Substitutions in a minibinder against a putative bacterial transcriptional regulator

The binder covered a mostly helical, largely hydrophobic surface of its target, a putative transcriptional regulator from bacteria. Aromatic and aliphatic side chains from both ends of the target chain formed this patch, with a few polar and charged residues alongside. All structures and effects here were computed by modelling and comparing interfaces, and none was measured.

Target sequence: MLMNNHIFTAFSDPNRRRMLDILKHGKRTAGDLSSSFDISGSAVSQHLKVLLQARLVGVEKRKNSRIYYLRKEGFEDLQQYLGQFWDDHLTVLKQLAEAEEREKEQ

Starting binder, 93 residues: DEEEERLEKMAKKIAKFLKKLEKHYKDKGHKEKAKQIKAAAKAVKSGNPRDVLQAGLLFILAFFFGEDDDDDFFDFFSDELDSLLKDLAEFFR

Predicted structure:
């Protein structure tokens, strides 16, 4: 399943996980992201390509810059995919979904 | 067969990591999260591909929807998490 491969790859690097965490708090340019890491600008760009391929991140072109943001749809797809596998265990699925939403409110 | 052995080895690694994550949530007072992680750890021991896949996705959900004070756990176990996610990516390719 193509999405599963890309999603696991996207989360398999600590720099990429940190990039996703930063983007949870707002949109960023590649320059903004580069300033938060000890790696080269080209390495940041390569990580962003991986996140784009996984459809977890989107990019919006502005006049002089690219602005990266979290794709809400990528995480909705993940939640739907998980639900497909746990339909037979409605109680567990319900508890997982409730825990996720409660953690966002707290 | 080789695929079954890979899955069994991966399932054992995942179960060990899930036990660490369960303890983390228990120590922080997150009883419902700990309960769900415990259930996933028990389920993945079966070696069923569906349970292994779901456990892998649970890692992603736990990380992404986790609070800022969960960062120390995921940073401390970063190498183990990386290894598990690479194994999952390759197996479910």
């Amino acid at each position: 399943m193509l999405m599963n491969n890309h999603i696991f790859t996207a989360f398999s690097d600590p720099n990429r996980r940190r990039m996703l965490d930063i983007l949870k708090h707002g949109k960023r340019t590649a320059g903004d992201l580069s300033s938060s890491f000890d790696i080269s600008g080209s390495a940041v760009s390569q990580h962003l390509k991986v996140l784009l391929q996984a459809r977890l991140v989107g990019v919006e072109k502005r006049k002089n810059s690219r602005i990266y943001y979290l794709r809400k749809e990528g995480f909705e797809d993940l939640q739907q995919y998980l639900g497909q596998f746990w339909d037979d265990h409605l109680t567990v699925l319900k508890q997982l979904a409730e825990a996720e939403e409660r953690e966002k409110e707290q | 067969d080789e695929e079954e052995e890979r899955l069994e080895k991966m399932a054992k690694k995942i179960a060990k990591f899930l036990k660490k994550l369960e303890k983390h949530y228990k120590d922080k007072g997150h009883k419902e999260k700990a309960k769900q992680i415990k259930a996933a750890a028990k389920a993945v021991k079966s070696g069923n591909p569906r349970d292994v896949l779901q456990a892998g996705l649970l890692f992603i959900l736990a990380f992404f929807f986790g609070e800022d004070d969960d960062d120390d756990f995921f940073d401390f176990f970063s190498d183990e998490l990386d290894s598990l996610l690479k194994d999952l990516a390759e197996f479910f390719r």

The binder's helix 3 lay against target F8, F11, F75, L78, Y81, L82 and F85. Its helix 4 also reached target F8 and F11, along with the polar S12 and R17. Each design was made from the baseline, the best design up to that point, and compared with it. All substituted positions belong to the binder.

1. L to N at position 57 and F to W at position 63 severely compromised predicted affinity. In helix 3, L57 had nestled among target F8, L78, Y81 and L82, while binder F63 lay against target F11 and R17. The variant could not be placed reliably, so its contacts were unknown. Burying a polar amide among hydrophobic groups is usually costly, although the larger tryptophan may also have interfered.

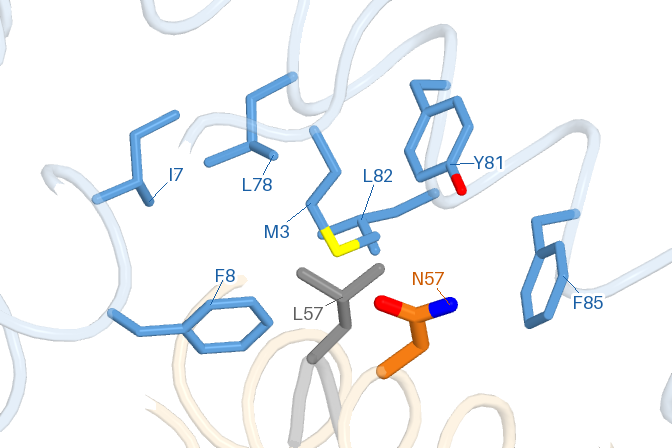
L to N at position 57, with the old side chain gray, the new one orange, and target residues including F8, L78, Y81 and L82 blue. These views use one predicted model apiece and draw its polar contacts as dashes; the discussion ignores those that don't recur across predictions.

2. The design with I to A at position 60 and F to E at position 64 bound worse than the baseline, according to the prediction. Binder I60 had touched target I7, F8 and F11, and binder F64 had covered target K24, L70 and F75. No dependable pose emerged. Both substitutions removed hydrophobic surface from helix 3, which probably outweighed any attraction between glutamate and the target's lysine.

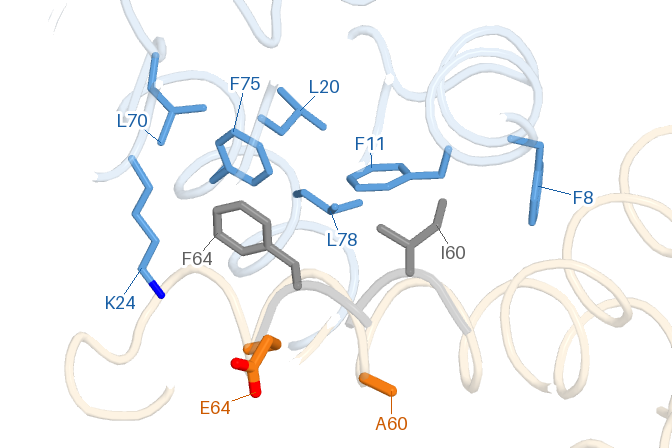
F to E at position 64 and I to A at position 60, with target F8, F11, K24 and F75.

3. Where Q to W at position 54 and I to V at position 60 were made, predicted affinity fell steeply. Binder Q54 had rested on target F85, farther along helix 3 from I60. Tryptophan added considerable bulk and valine removed a single carbon, but without a trustworthy complex, the contacts could not explain the loss.

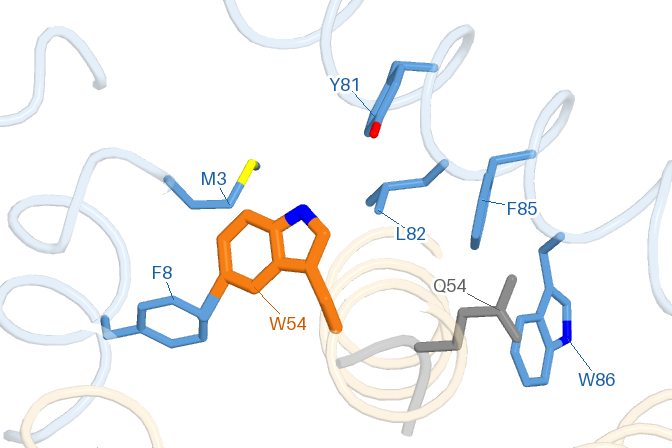
Q to W at position 54, with target Y81, L82, F85 and W86.

4. After L to Y at position 53, I to M at position 60, F to M at position 64 and L to D at position 85, modelled binding deteriorated. The original residues had all been hydrophobic, with binder L53 on target F8 and binder L85 on target F11 and S12. The new arrangement was uncertain. A charged aspartate beside the target's F11 ring was a plausible liability, though none of the substitutions was tested alone.

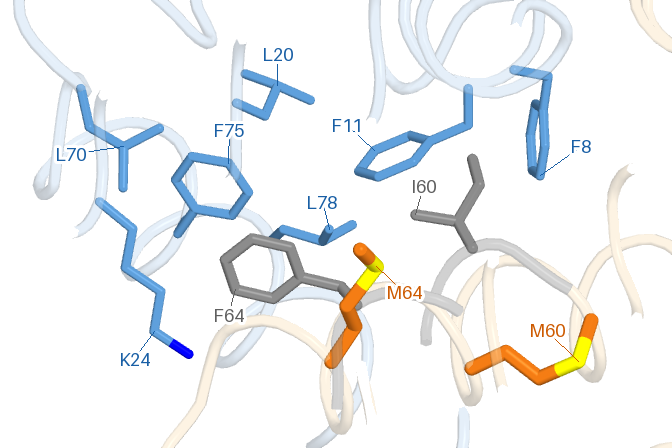
F to M at position 64 and I to M at position 60, with target F11, L20, L70 and F75.

5. The next design combined L to M at position 61, S to V at position 78, L to M at position 81 and D to E at position 82, which worsened predicted binding. Binder L61 had met target L78 and L82. The other three, on helix 4, had surrounded target R17: S78 with a hydrogen bond, L81 by packing and D82 with a salt bridge. Valine has no hydroxyl to offer that arginine, but the pose was too doubtful to confirm this as the cause.

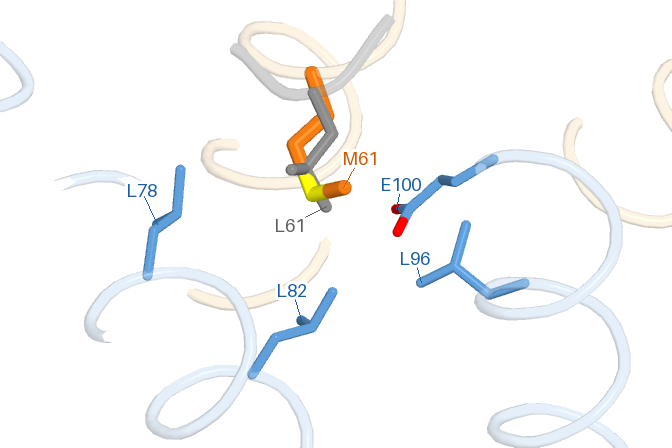
L to M at position 61, laid onto the earlier pose, with target L78 and L82.

6. L to T at position 53 and D to N at position 82 compromised computed affinity. Binder L53 had leaned on target F8, and binder D82 had paired with target R17. Threonine offered less hydrophobic surface and asparagine lacked the charge. With no reliable structure, it remained open whether one or both mattered.

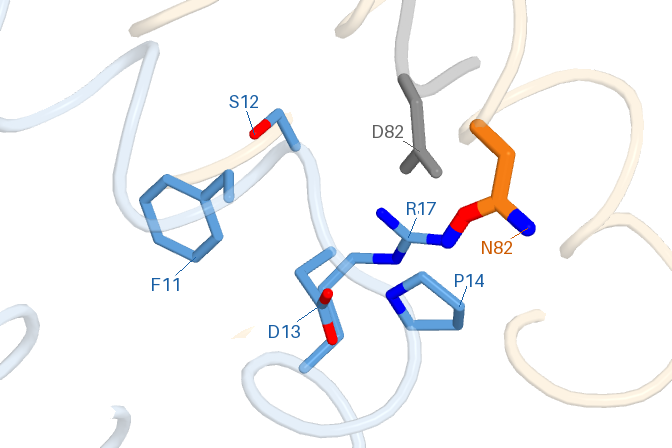
D to N at position 82, with target S12, P14 and R17.

7. The variant with I to D at position 60 and L to M at position 61 was predicted to bind far worse than the baseline. These helix 3 neighbours had spanned the hydrophobic patch, from target I7, F8 and F11 to target L78 and L82. The variant found no convincing placement. Aspartate was the likelier problem, since stripping water from a carboxylate is expensive when only nonpolar groups replace it.

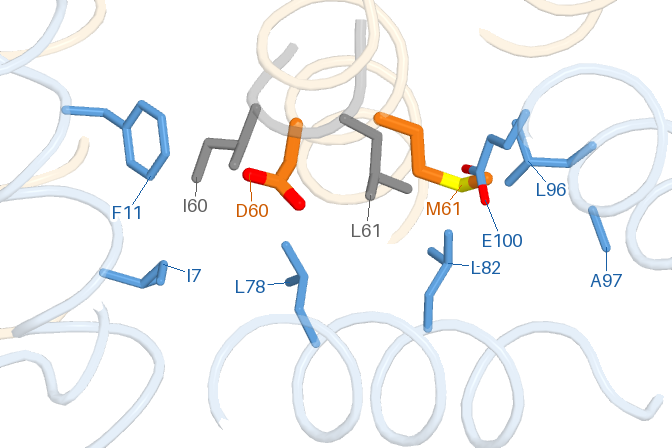
I to D at position 60 and L to M at position 61, laid onto the earlier pose, with target I7, F11, L78 and L82.

8. With Q to T at position 54 and F to M at position 92, expected affinity slipped. Binder Q54 had contacted target F85, whereas F92, at the end of binder helix 4, had only grazed target N5 and F8. These modest contacts and an unresolved new pose explained little, although threonine's shorter reach and lower helix propensity may have contributed.

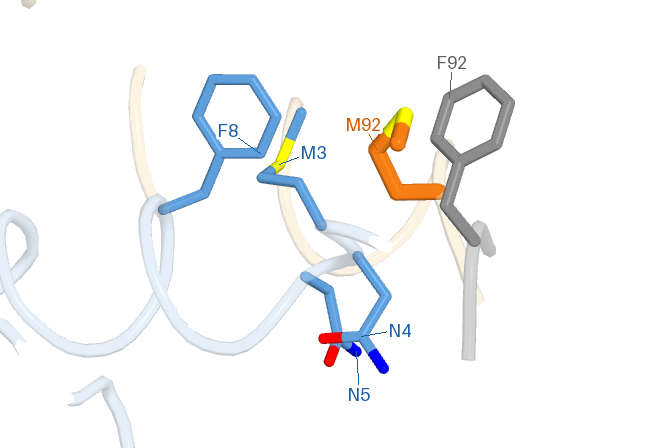
F to M at position 92, with target N5 and F8.

9. Following F to N at position 65 and A to E at position 89, predicted binding deteriorated sharply. Binder F65 had merely brushed target Q79, while the small A89 of binder helix 4 sat against target F8. Glutamate may have crowded that ring with a charge, or losing phenylalanine may have unsettled the binder itself. The modelled complex was too uncertain to tell.

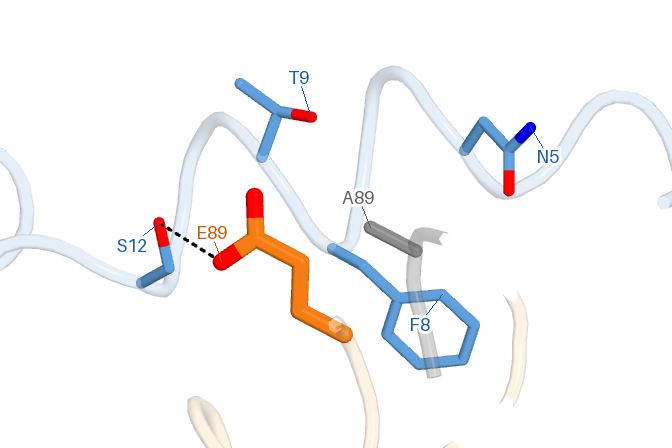
A to E at position 89, with target N5, F8, T9 and S12.

10. Next came L to S at position 81 and L to E at position 85, which greatly worsened computed binding. These helix 4 leucines had lain against target R17 and against target F11 and S12, respectively. No credible pose remained. As in design 4, an acid at position 85 accompanied a loss, suggesting that this side of the helix needed to stay nonpolar.

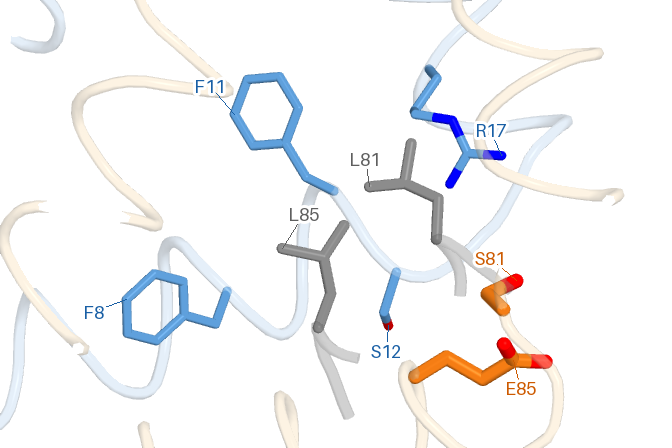
L to E at position 85 and L to S at position 81, laid onto the earlier pose, with target F11, S12 and R17.

11. L to Y at position 53 and F to M at position 64 improved predicted affinity. Tyrosine kept the contact with target F8, added target M3 and hydrogen-bonded to the backbone of target N4. Methionine retained packing with target K24, L70 and F75 and also reached F11 and L20, perhaps because a flexible chain followed that surface better than a rigid ring. Elsewhere, binder A40 met target W86, binder L61 met target Q79, and binder Q54 hydrogen-bonded to target Y81. Both substitutions had appeared in design 4, which pointed to positions 60 or 85 for that loss. The pair was carried forward as the new baseline.

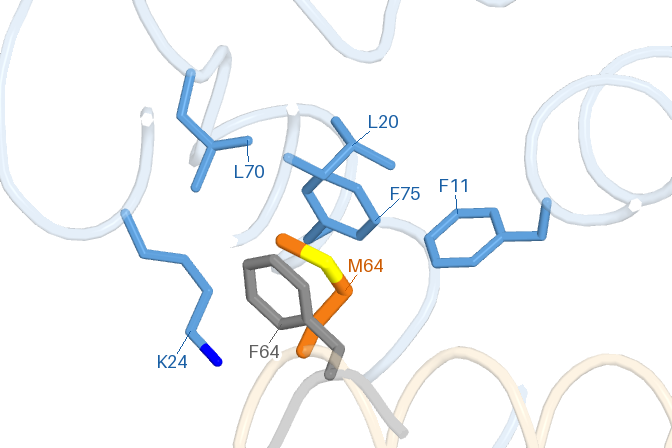
F to M at position 64, with target F11, L20, K24, L70 and F75.

12. The design with Y to L at position 53 and M to V at position 64 bound far worse than the baseline in the prediction. It gave up the tyrosine that had reached target M3 and N4, and had no well-defined pose. Since leucine merely restored the starting residue, the size of the drop suggested that valine was too short to span target F11, L20, L70 and F75.

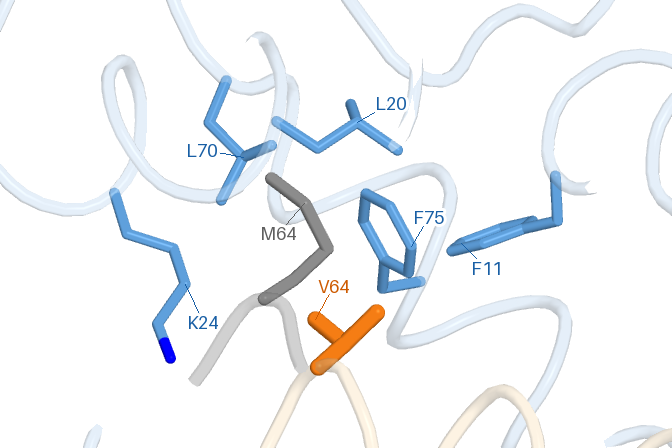
M to V at position 64, with target F11, L20, L70 and F75.

13. Where L to E at position 57 and D to N at position 68 were made, modelled affinity plunged. Binder L57 had been surrounded by target F8, L78, Y81 and L82, whereas binder D68 had hardly reached target H25. New contacts could not be assigned, but a charge in the middle of the hydrophobic patch seemed the likelier cause.

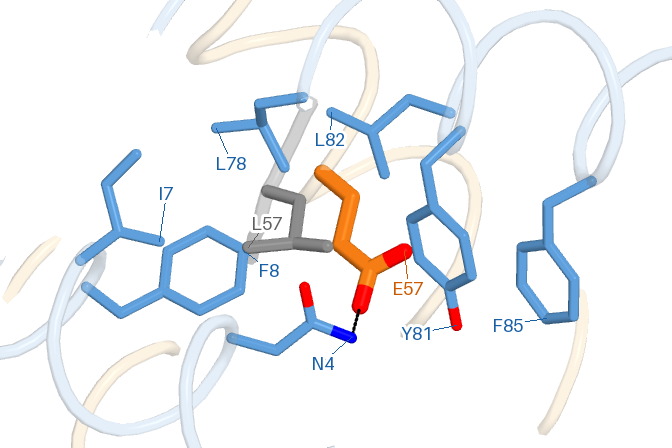
L to E at position 57, with target F8, L78, Y81 and L82.

14. After Y to L at position 53, L to I at position 57, F to I at position 63 and F to E at position 76, predicted binding deteriorated greatly. The binder lost the rings that had met target M3 and F8 and target F11 and R17, and its placement became unreliable. Binder F76 had made no lasting target contact, so any effect there may have come through the binder's own fold.

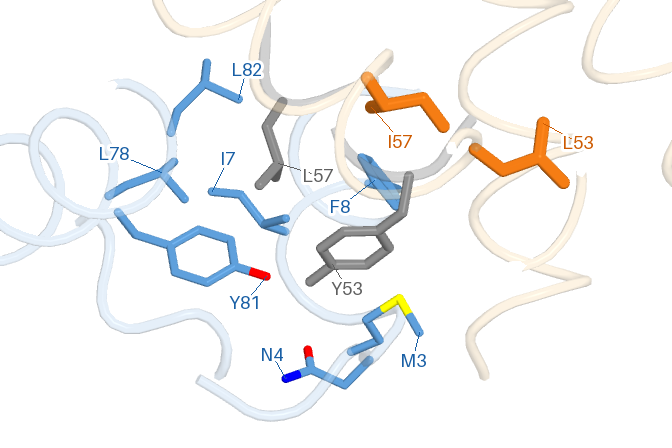
L to I at position 57 and Y to L at position 53, laid onto the earlier pose, with target M3, F8, L78 and Y81.

15. Another design joined R to A at position 50, G to W at position 56, I to W at position 60 and A to L at position 89, which made expected binding much worse. Binder R50 had rested on target F85, and the other three had all been near target F8. Enlarging them together may have overfilled the space around that ring, though no secure pose was available to show it.

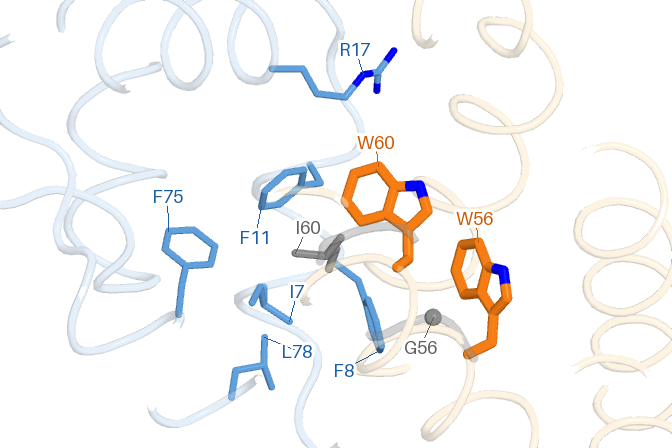
I to W at position 60 and G to W at position 56, laid onto the earlier pose, with target I7, F8 and F11.

16. L to Q at position 57, L to F at position 61, F to A at position 65 and A to M at position 89 badly compromised predicted affinity. In the baseline, binder L61 and F65 had together covered target F75, L78, Q79 and L82, and binder A89 had fitted against target F8 and T9. The variant's contacts were undetermined. As in designs 1 and 13, a polar residue at position 57 coincided with a large loss, but again it had company.

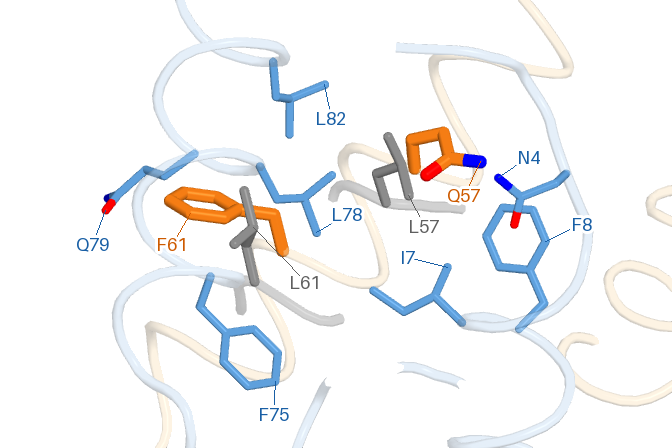
L to Q at position 57 and L to F at position 61, laid onto the earlier pose, with target F8, L78, Q79 and L82.

17. The variant with A to L at position 39, I to V at position 60, D to S at position 82 and L to F at position 85 was predicted to bind far better than the baseline. On binder helix 2, L39 settled against target L90, which alanine had scarcely reached. Binder V60 kept target I7 and F11 but released F8, while the binder's new F85 picked up target F8 in addition to F11 and S12. A smaller residue on one helix may thus have complemented a larger one on the other. At position 82, serine replaced the salt bridge with hydrogen bonds to target R17 and the backbone of target S12. No single substitution could take the credit, and all four entered the baseline.

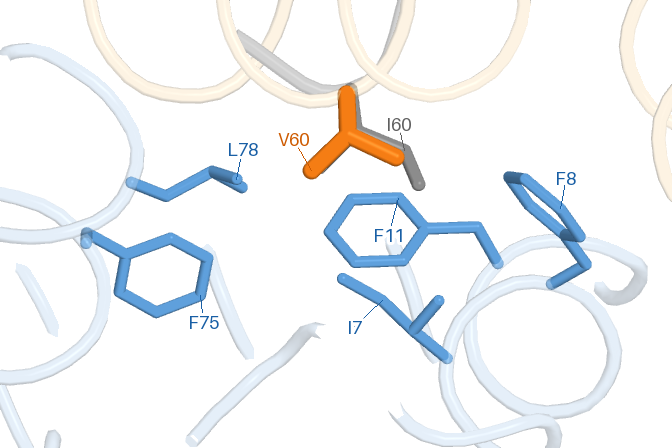
I to V at position 60, with target I7, F8 and F11.

18. With R to M at position 50 and Q to A at position 54, computed affinity was preserved. Position 50 only skimmed the target with either side chain. Alanine at position 54 lost the hydrogen bond to target Y81 and the packing with Y81 and L82, but kept target F85 and gained W86. That hydrogen bond therefore seemed dispensable in this setting. Neither substitution was carried forward.

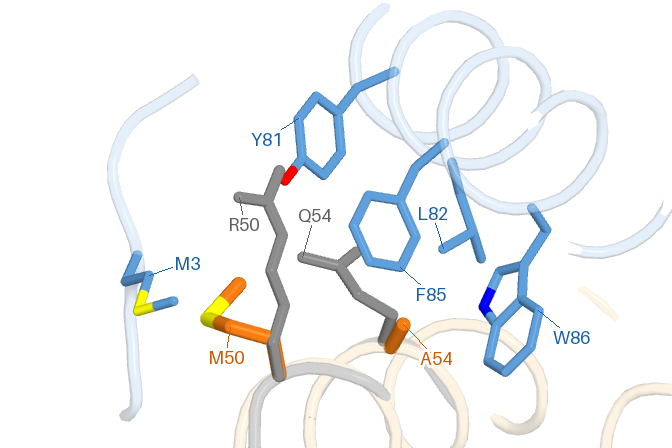
Q to A at position 54 and R to M at position 50, with target Y81, F85 and W86.

19. After D to V at position 51 and L to I at position 57, predicted binding remained comparable. Valine lay against target W86, where aspartate had only brushed target F85 and H89. Isoleucine held target F8 and L78 but lost I7 and L82, and binder L58 took up the contact with the latter. Gains and losses may have cancelled, and the baseline stood.

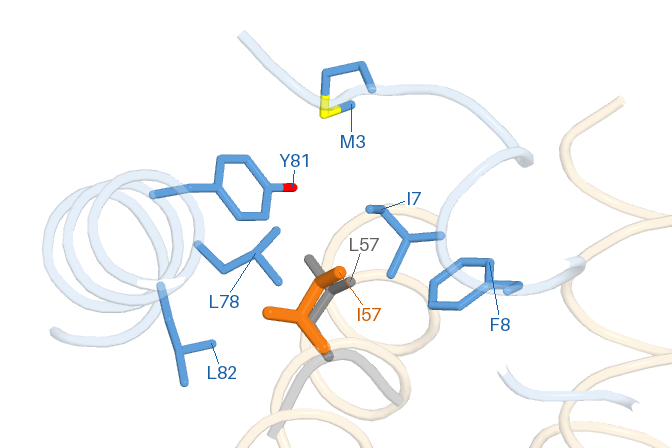
L to I at position 57, with target I7, F8, L78 and L82.

The best design overall was design 17, which had a confidently modelled interface and was predicted to bind far better than the start. It carried Y53 and M64 from design 11, together with L39, V60, S82 and F85.

Final sequence: DEEEERLEKMAKKIAKFLKKLEKHYKDKGHKEKAKQIKLAAKAVKSGNPRDVYQAGLLFVLAFMFGEDDDDDFFDFFSDELSSLFKDLAEFFR

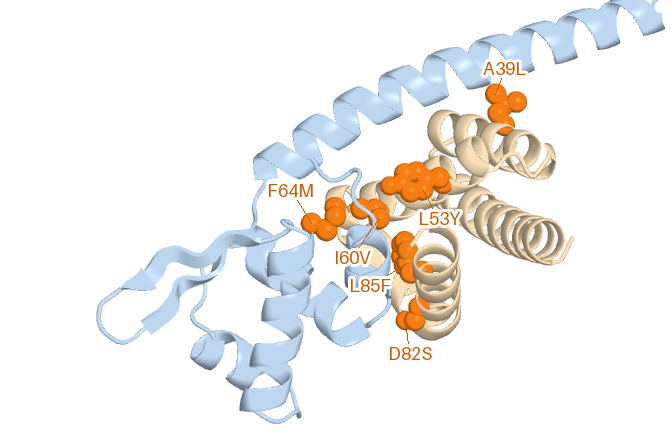
The whole final complex, with the target pale blue, the binder pale orange and the side chains that differ from the start as orange spheres.

The predictions favored a closely fitted hydrophobic face over target I7, F8, F11, L78 and L82, although every lesson came from combined substitutions. On binder helix 3, that meant leucine or isoleucine at 57, a compact branched residue at 60, leucine at 61 and phenylalanines at 63 and 65. The preferred combinations also had tyrosine at 53, reaching the target's N-terminal backbone, a long, flexible methionine at 64, and leucine at 39 on helix 2. On helix 4, they had an aromatic at 85, leucine at 81, a small residue at 89, and hydrogen-bonding side chains at 78 and 82 for target R17, with no need for a salt bridge. Binder positions 50, 51 and 54 allowed some latitude. The predictions disfavored designs with polar residues at 57, acids at 60, 64, 85 or 89, a short side chain at 64, or tryptophans crowded into the contact face of helix 3.